A nanobody against a Burkholderiales HTH gntR-type domain-containing protein

The target was an HTH gntR-type domain-containing protein from Burkholderiales: MSGLDTQAFIPGQRLVEADLSAHFGVGRNSVREALQRLAAEGVVILLRHRGAVIRSLGLQDTLDVLDVAERMTGLLARSAARAGRSRDRNAQLRQAVKDLVAADRSQDASGFSRARRNFYRALLQLSGSQELRRLFPAIHMPIVHAQHRLPTLQKLRLDDYRHIARAVVSGDEEAADAAGSDHVRNVRAAILENAPPP

The starting nanobody, numbered sequentially along its chain, was: QVQLQESGGGLVQAGGSLRLSCAASGTDFDDLYTGWYRQAPGKQREWVAGINEFDYEVYADFVKGRFTISRDNAKNTVFLQMNSLKPEDTAVYYCNRLVFRGGLLYLPWGKGTQVTVSS

Here is the predicted structure of the unmutated complex.
């Protein structure tokens, strides 16, 4: 009876506030707030009246998101580099890279995903920007989706993360910006090369 | 399948503190968002606080300054530190997560943990 408790949501699926409120026993204000959170995370698109739809991006929309992601990832890396030389403050970034290497070596896809999230968390911590923490999920979700479809690109992505971390730890803002932007361009290229539309 | 387990509830005097935990089982998912909700007897479940995958924290006005949400990524656990508790905080507290796994999105709920604040 609680189909939404453990059920998968598919791209394009419409979410109706009243149905969610009734299904989960949650007040409509709380459902509205949850939908606003999901929209901020880039998961849903809010509808004009009483609901949302699970975001479904075609190729062009994905490329448009990646244009924004390129600039935001570059900005994130540049911002992190400002504090990146501090060994105490960069410890989480260094650990995330070690975990990425270990997960890649052991072919541990779940561990790689966790380490990748920790990598971005470390960059965001170094950046000190609450706005980047708030906004970054909205451009990150299409990258996560693309990475799911292209698991054999893990090695290339690992090289990108190493380049970003190196630039950040050296405190080189320009190199960090470039490394972050280049990573997104590499993701774009992989999507274009390997993205068969079903 | 991702399963959630809340813990840390109990009986506490007004003004006291409790720390709730939301542990997730499973190893192959991306944890995108965690929200805490509560449901008092005869009322609908209401949102309390949330944390996104990059540690951006948001709080409902009625708990702001008293509750703090946090994450321990090594243990895949999200916490709700509840200070200065009031009798009106009495409720069953649920966690809900947004997770990405196998190309799909899931919104699992925990079973809930009871918090009772006596005057």
């Amino acid at each position: 009876m609680s189909g939404l408790d453990t059920q998968a949501f598919i791209p394009g699926q419409r979410l109706v506030e009243a149905d969610l409120s009734a299904h989960f026993g949650v007040g409509r204000n709380s459902v509205r707030e949850a939908l606003q959170r999901l929209a901020a995370e880039g998961v849903v698109i809010l509808l004009r009246h009483r609901g949302a739809v699970i975001r479904s991006l075609g190729l062009q929309d994905t490329l448009d998101v990646l244009d924004v992601a390129e600039r935001m990832t570059g900005l994130l890396a540049r911002s992190a580099a400002r504090a990146g030389r501090s060994r105490d403050r960069n410890a989480q970034l260094r650990q995330a890279v070690k975990d990425l290497v270990a997960a890649d070596r052991s072919q541990d896809a779940s561990g790689f995903s966790r380490a990748r999230r920790n990598f971005y968390r470390a960059l965001l911590q170094l950046s000190g920007s609450q706005e980047l923490r708030r906004l970054f999920p909205a451009i990150h979700m299409p990258i996560v989706h693309a990475q799911h479809r292209l698991p054999t690109l893990q090695k290339l992505r690992l090289d990108d993360y190493r380049h970003i971390a190196r630039a950040v730890v050296s405190g080189d803002e320009e190199a960090a910006d470039a490394a972050g932007s280049d990573h997104v361009r590499n993701v774009r290229a992989a999507i274009l090369e390997n993205a068969p539309p079903p | 399948q991702v399963q959630l387990q809340e813990s840390g509830g109990g009986l506490v005097q007004a003004g006291g503190s409790l720390r709730l935990s939301c542990a997730a089982s499973g190893t192959d998912f991306d944890d995108l968002y965690t929200g805490w909700y509560r449901q008092a007897p005869g009322k609908q479940r209401e949102w309390v606080a949330g944390i996104n995958e990059f540690d951006y924290e948001v709080y409902a006005d009625f708990v702001k300054g008293r509750f703090t949400i946090s994450r321990d990524n090594a243990k895949n656990t999200v916490f709700l530190q509840m200070n200065s508790l009031k009798p009106e905080d009495t409720a069953v507290y649920y966690c809900n997560r947004l997770v990405f796994r196998g190309g799909l999105l899931y919104l699992p709920w925990g079973k809930g943990t009871q918090v009772t604040v006596s005057s």

Every structure and every effect on binding here was a model's prediction, and none was measured.

Let's begin with L32R+N52D, in CDR1 and CDR2. This mutant's predicted binding fell far below that of the reference, our best design so far, which was still the starting nanobody. L32 had rested against the target's M141, while N52 lay against E41 and hydrogen-bonded to the backbone of R133. The mutant could not be placed reliably. A charge beside methionine or an acid beside glutamate could each have been the trouble.

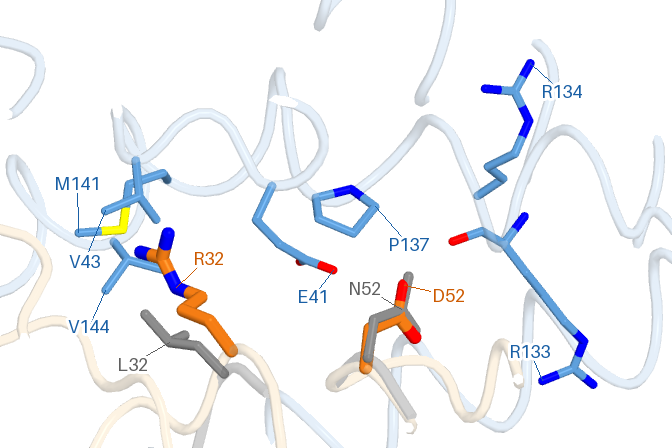
L32R+N52D laid onto the earlier pose near target E41, R133 and M141, with old side chains gray, new ones orange and target residues blue. Each close-up shows one of several predicted models, with close polar atoms joined by dashes; a bond that most other predictions lack is treated as absent in the text.

Against the reference, L105Y in CDR3 was predicted to win on binding, and it became the new reference. Leucine had made a backbone hydrogen bond with the target's F9 and touched I54. Tyrosine kept both, added contact with F9, P11, V43 and M141, and hydrogen-bonded to H145. The larger ring apparently filled a hydrophobic space with a polar partner at its edge, outweighing the contacts lost by the binder's D30 and F100.

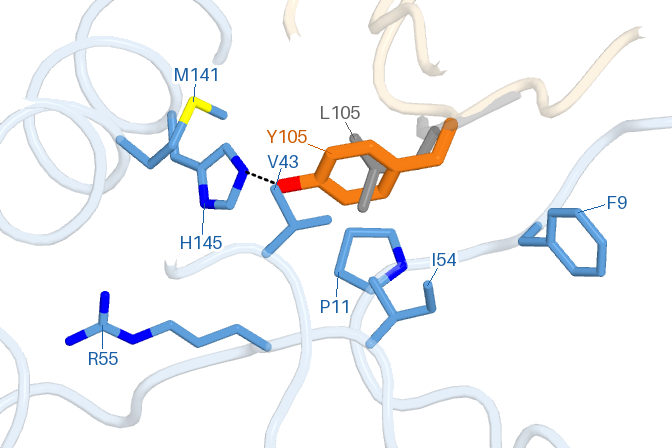
L105Y among target F9, P11, V43, I54, M141 and H145.

Following Y106A, next door, the modelled complex was less stable, so the tyrosine stayed. Its ring had lain against the target's A8, whereas alanine sat against F9 and F24. The binder's L104 gained a backbone bond to F9, but its G103 and R45 lost theirs to the target's H148 and S30. Removing the ring seems to have rearranged the loop at a net cost.

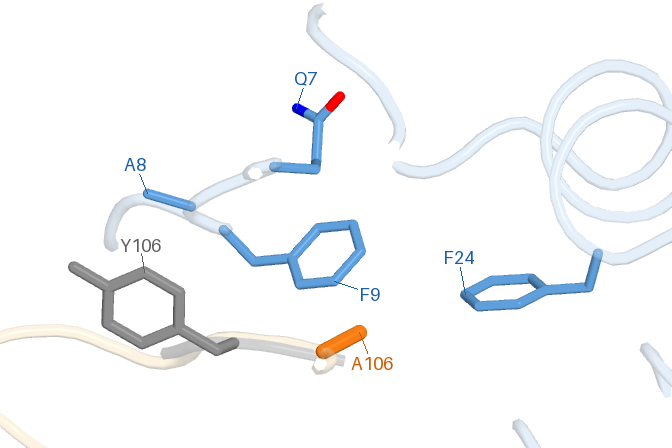
Y106A beside target Q7, A8, F9 and F24.

The binder bearing Y105H was expected to engage the target far less tightly than the reference. Tyrosine had reached from the target's F9 across to H145, but histidine yielded no trustworthy pose. Presumably a smaller, more polar ring was a poor substitute among those hydrophobic side chains.

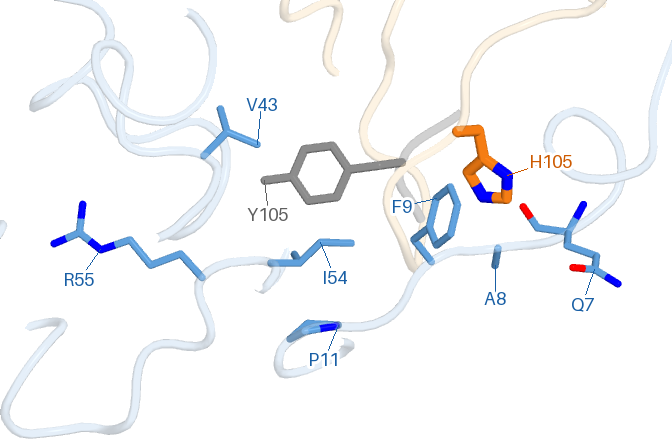
Y105H with target F9, P11, V43 and I54.

From what the model said, Y33D+Y105I likely diminished binding by a large margin. In CDR1, position 33 traded contact with the target's L38 for a salt bridge to R37, though close to the like-charged E41. Isoleucine at 105 lost the tyrosine's contacts, including the F9 backbone bond, and only grazed Q7 and A8. I suspect that loss mattered most, but the two replacements were not separated.

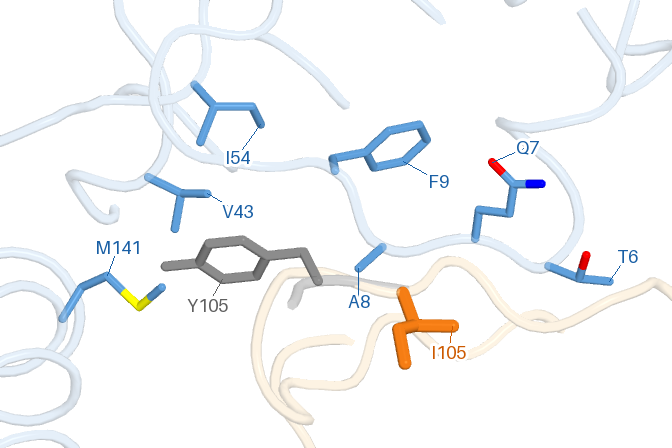
Y105I near target Q7, A8, F9, V43 and I54.

The D28W+P108I mutant's predicted binding paralleled the reference, which we therefore kept. In CDR1, D28 had only brushed the target's S110, and tryptophan found no lasting partner. At the end of CDR3, isoleucine came lightly against the target's D5 and T6, where proline had made no steady contact. The binder's W109 gained a backbone bond to D5 and K111 a salt bridge, perhaps offset by contacts lost at its Q44 and F100.

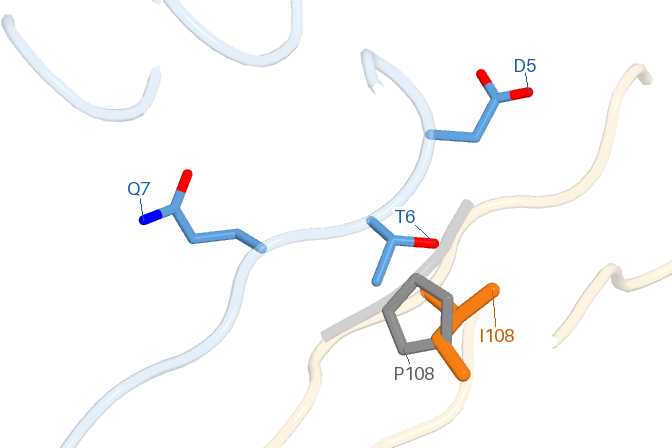
P108I beside target D5, T6 and Q7.

Against the reference, L98Q+L107P was predicted to lose heavily. These CDR3 leucines had covered the target's V43, F9 and F24, and neither new residue held a contact. The pose shifted, and the binder's D30 lost its salt bridge to the target's R116. A polar amide and a rigid proline together probably removed too much hydrophobic support.

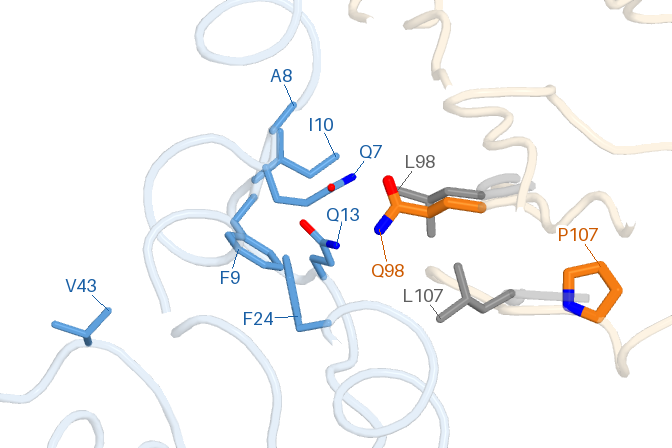
L98Q+L107P with target F9, F24 and V43.

Following F54Y+F100Y, the modelled complex was about equally stable, and the reference stood. F54, in CDR2, had nestled among the target's Y120, L124, F136, P137 and H140. Tyrosine kept most of that and hydrogen-bonded to H140. In CDR3, Y100 stayed against the target's V144 and H145 while exchanging H148 for M141. Both sites seemed to have room for a hydroxyl, with no net reward.

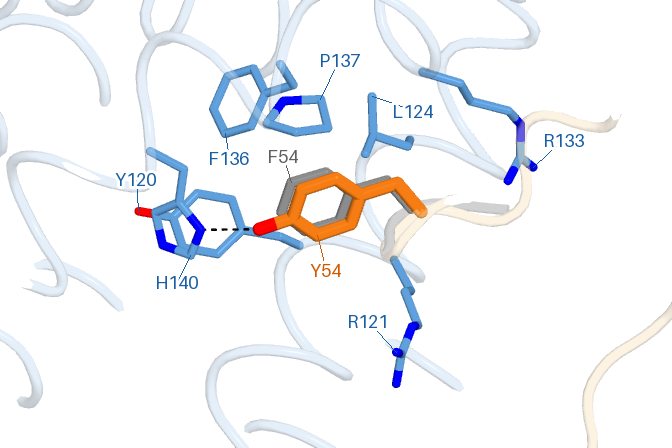
F54Y among target Y120, L124, F136, P137 and H140.

The binder bearing Y33E+P108V was predicted to engage the target more tightly, and it became the reference. Glutamate gave up tyrosine's contact with the target's L38 for a salt bridge to R37, despite nearby E41. Valine lightly touched D5 and T6, and the binder's W109 gained a backbone bond to D5, plausibly because the chain was freed from proline's constraint. We had seen each feature before in mutants that did not improve, so neither replacement could take sole credit.

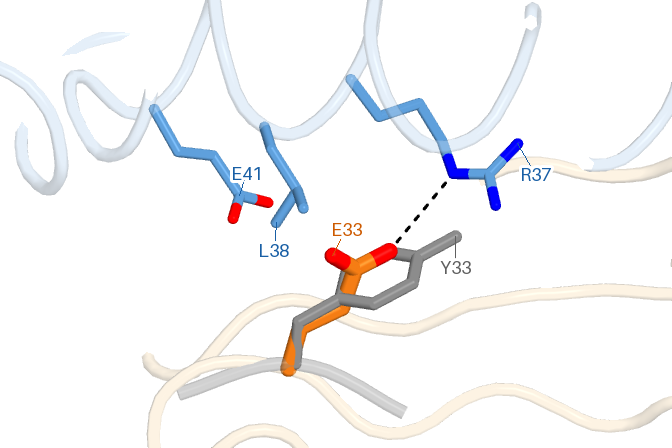
Y33E beside target R37, L38 and E41.

From what the model said, D55E in CDR2 likely left binding about the same, and it was not kept. Aspartate had only skimmed the target's R121 and R133, whereas the longer glutamate formed a salt bridge with R133. Meanwhile the binder's R71 lost contact with R121. A new salt bridge, then, did not guarantee a gain.

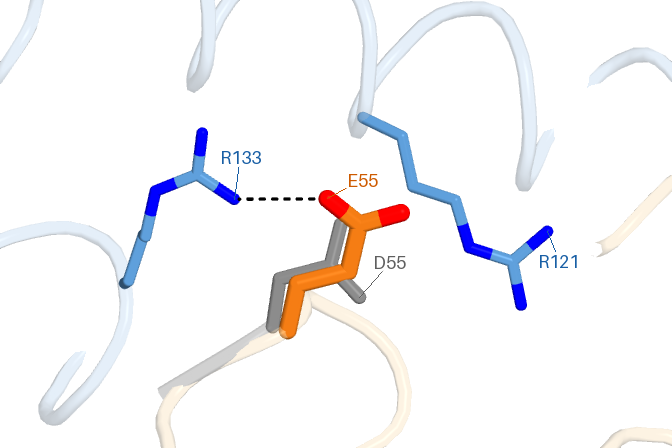
D55E near target R121 and R133.

The Y56S mutant's predicted binding also paralleled the reference, which stayed in place. This CDR2 tyrosine had leaned on the target's R133 and R134. Serine scarcely reached R133, and the binder's N52 lost its bond to that residue's backbone. These contacts apparently contributed little.

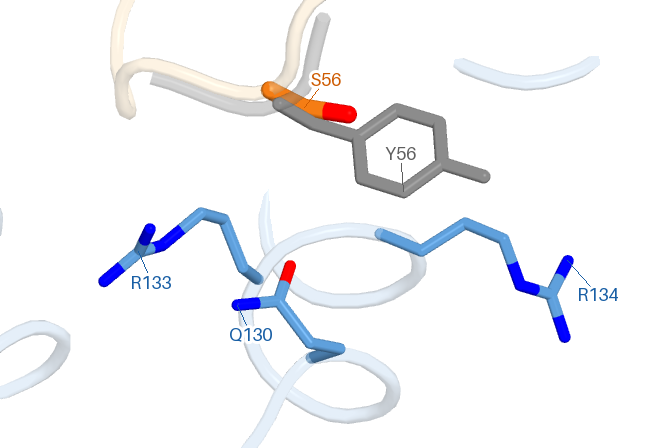
Y56S near target Q130, R133 and R134.

Against the reference, Y106K+L107P was predicted to lose on binding. Lysine kept the tyrosine's contact with the target's T6 but not A8. Proline still touched F24 and added F9, yet leucine's backbone bond to Q7 was gone, as was the one from the binder's W109 to D5. Proline has no amide hydrogen to donate, which may have disrupted this backbone pairing, although the lysine could have contributed too.

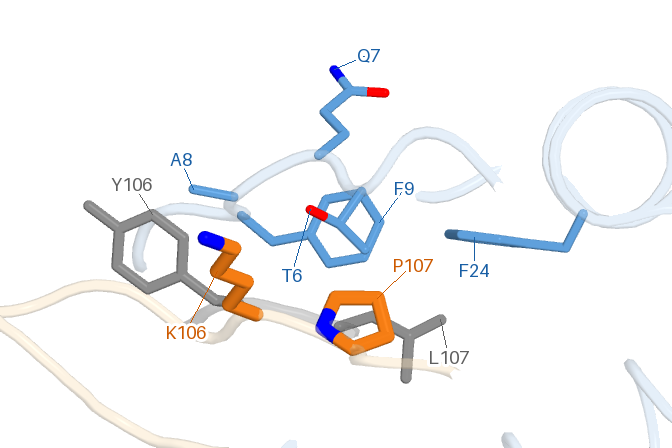
Y106K+L107P along target T6, Q7, A8, F9 and F24.

Following Y56N+Y105D, the complex was predicted to be far less stable. No dependable pose emerged to replace the contacts of Y56 with the target's R133 and R134, or of Y105 with its pocket. Since position 56 had tolerated serine, the likelier cause was a short, charged aspartate among the target's V43, I54 and M141.

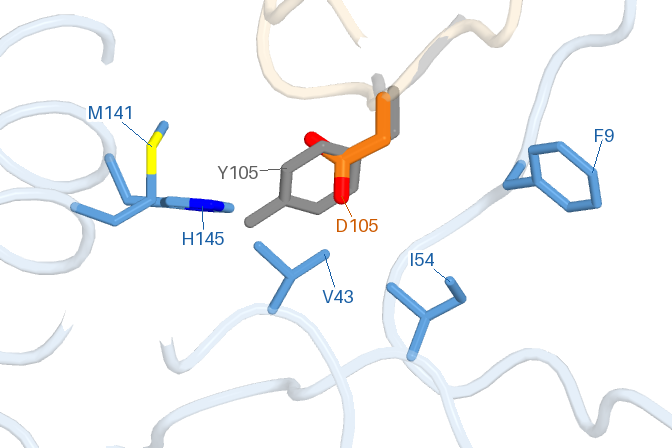
Y105D laid onto the earlier pose, with target F9, V43, I54, M141 and H145.

The binder bearing F100L+V108P was expected to engage the target far less tightly. F100 had spread over the target's M141, V144, H145 and H148, while leucine met P142, I143 and A146 instead. With proline back at 108, only a faint touch on T6 remained there, and the binder's L107 and W109 lost their backbone bonds to Q7 and D5. Either the missing ring or the constrained backbone might have been responsible.

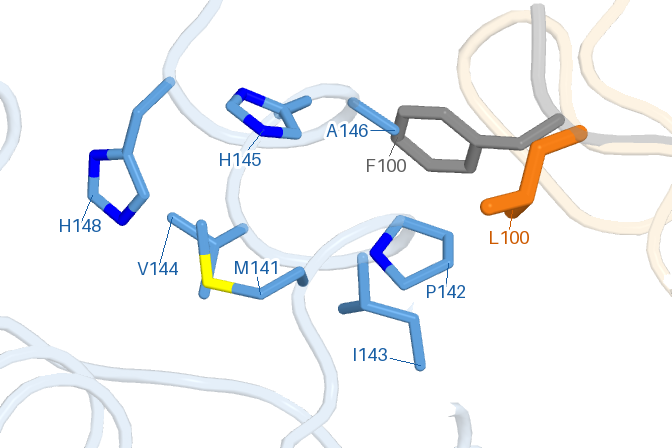
F100L beside target residues M141 through A146 and H148.

From what the model said, T27S+L107M likely had no real effect on binding, so the reference remained. In CDR1, serine gave up threonine's marginal contact with the target's S110. Methionine lost leucine's contact with F24 but kept the backbone bond to Q7, suggesting that the backbone at 107 mattered more than the exact side chain.

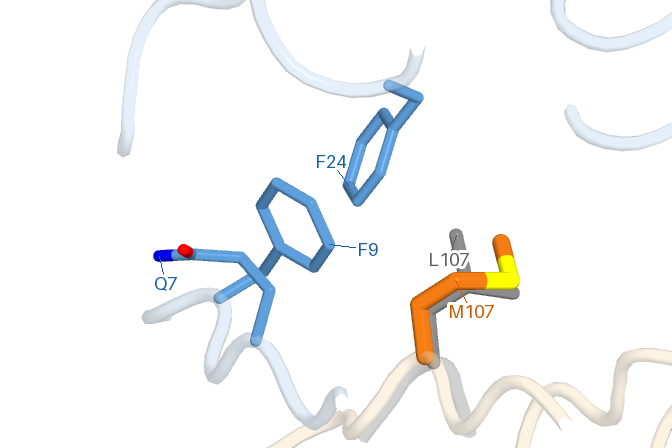
L107M near target Q7, F9 and F24.

The E53G+L104A mutant's predicted binding outperformed the reference, and both replacements were carried forward. In CDR2, glycine kept the glutamate's backbone hydrogen bond to the target's R121. In CDR3, leucine had rested on I10, while alanine just brushed F9 and I10. The contacts did not explain the gain, and we could not assign it to either replacement.

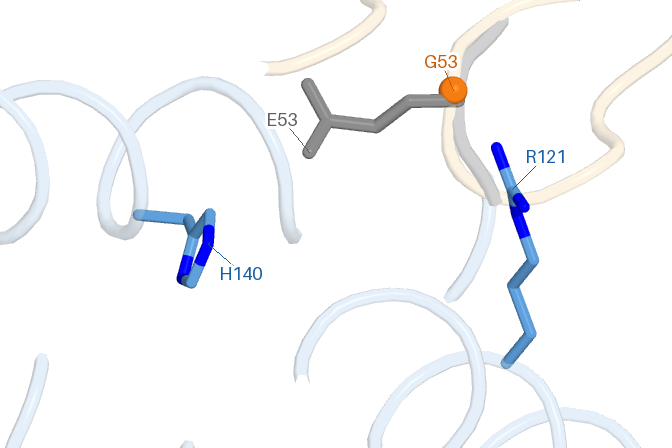
E53G near target R121 and H140.

Against this reference, Y105L was predicted to lose on binding, and tyrosine was retained. Leucine kept the backbone bond to the target's F9 and the contact with I54, but gave up V43, M141 and H145. The binder's D31 also lost a salt bridge to the target's R121. The reversal supported the tyrosine's value in a changed background.

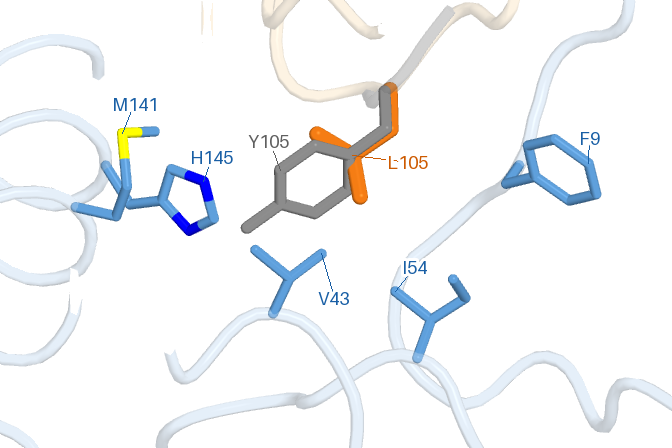
Y105L among target F9, V43, I54, M141 and H145.

The best design overall carried Y33E+E53G+L104A+L105Y+P108V, and its predicted binding was far better than that of the start: QVQLQESGGGLVQAGGSLRLSCAASGTDFDDLETGWYRQAPGKQREWVAGINGFDYEVYADFVKGRFTISRDNAKNTVFLQMNSLKPEDTAVYYCNRLVFRGGAYYLVWGKGTQVTVSS

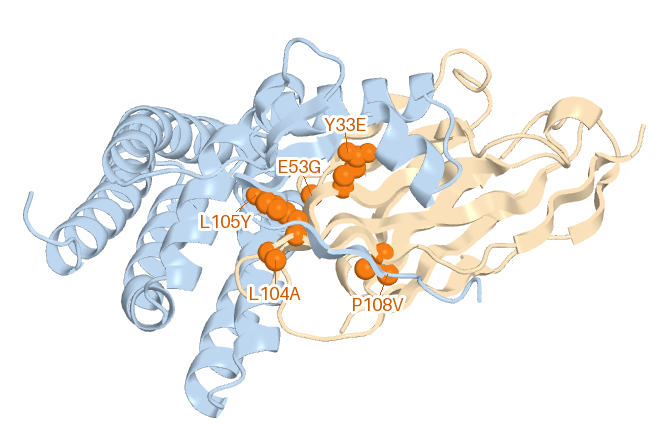
The final complex, with the target pale blue, the binder pale orange and side chains that differ from the start as orange spheres.

So what did this target want? Most clearly, the predictions favored tyrosine at binder position 105, filling the space by the target's V43, I54 and M141 and bonding to H145. Leucine did worse there, and mutants with histidine, isoleucine or aspartate did far worse. Beside it, they favored keeping Y106 and a CDR3 backbone able to pair with the target's F9, Q7 and D5, which argued against proline at 107 or 108.

With less certainty, because these replacements came in pairs, they favored aromatic rings at binder positions 54 and 100, leucines at 32 and 98, glutamate at 33 facing the target's R37, and small residues at 53 and 104. Binder positions 27, 28, 55 and 56 appeared tolerant of change. Above all, the predictions argued against putting charged or strongly polar side chains into the target's hydrophobic patches.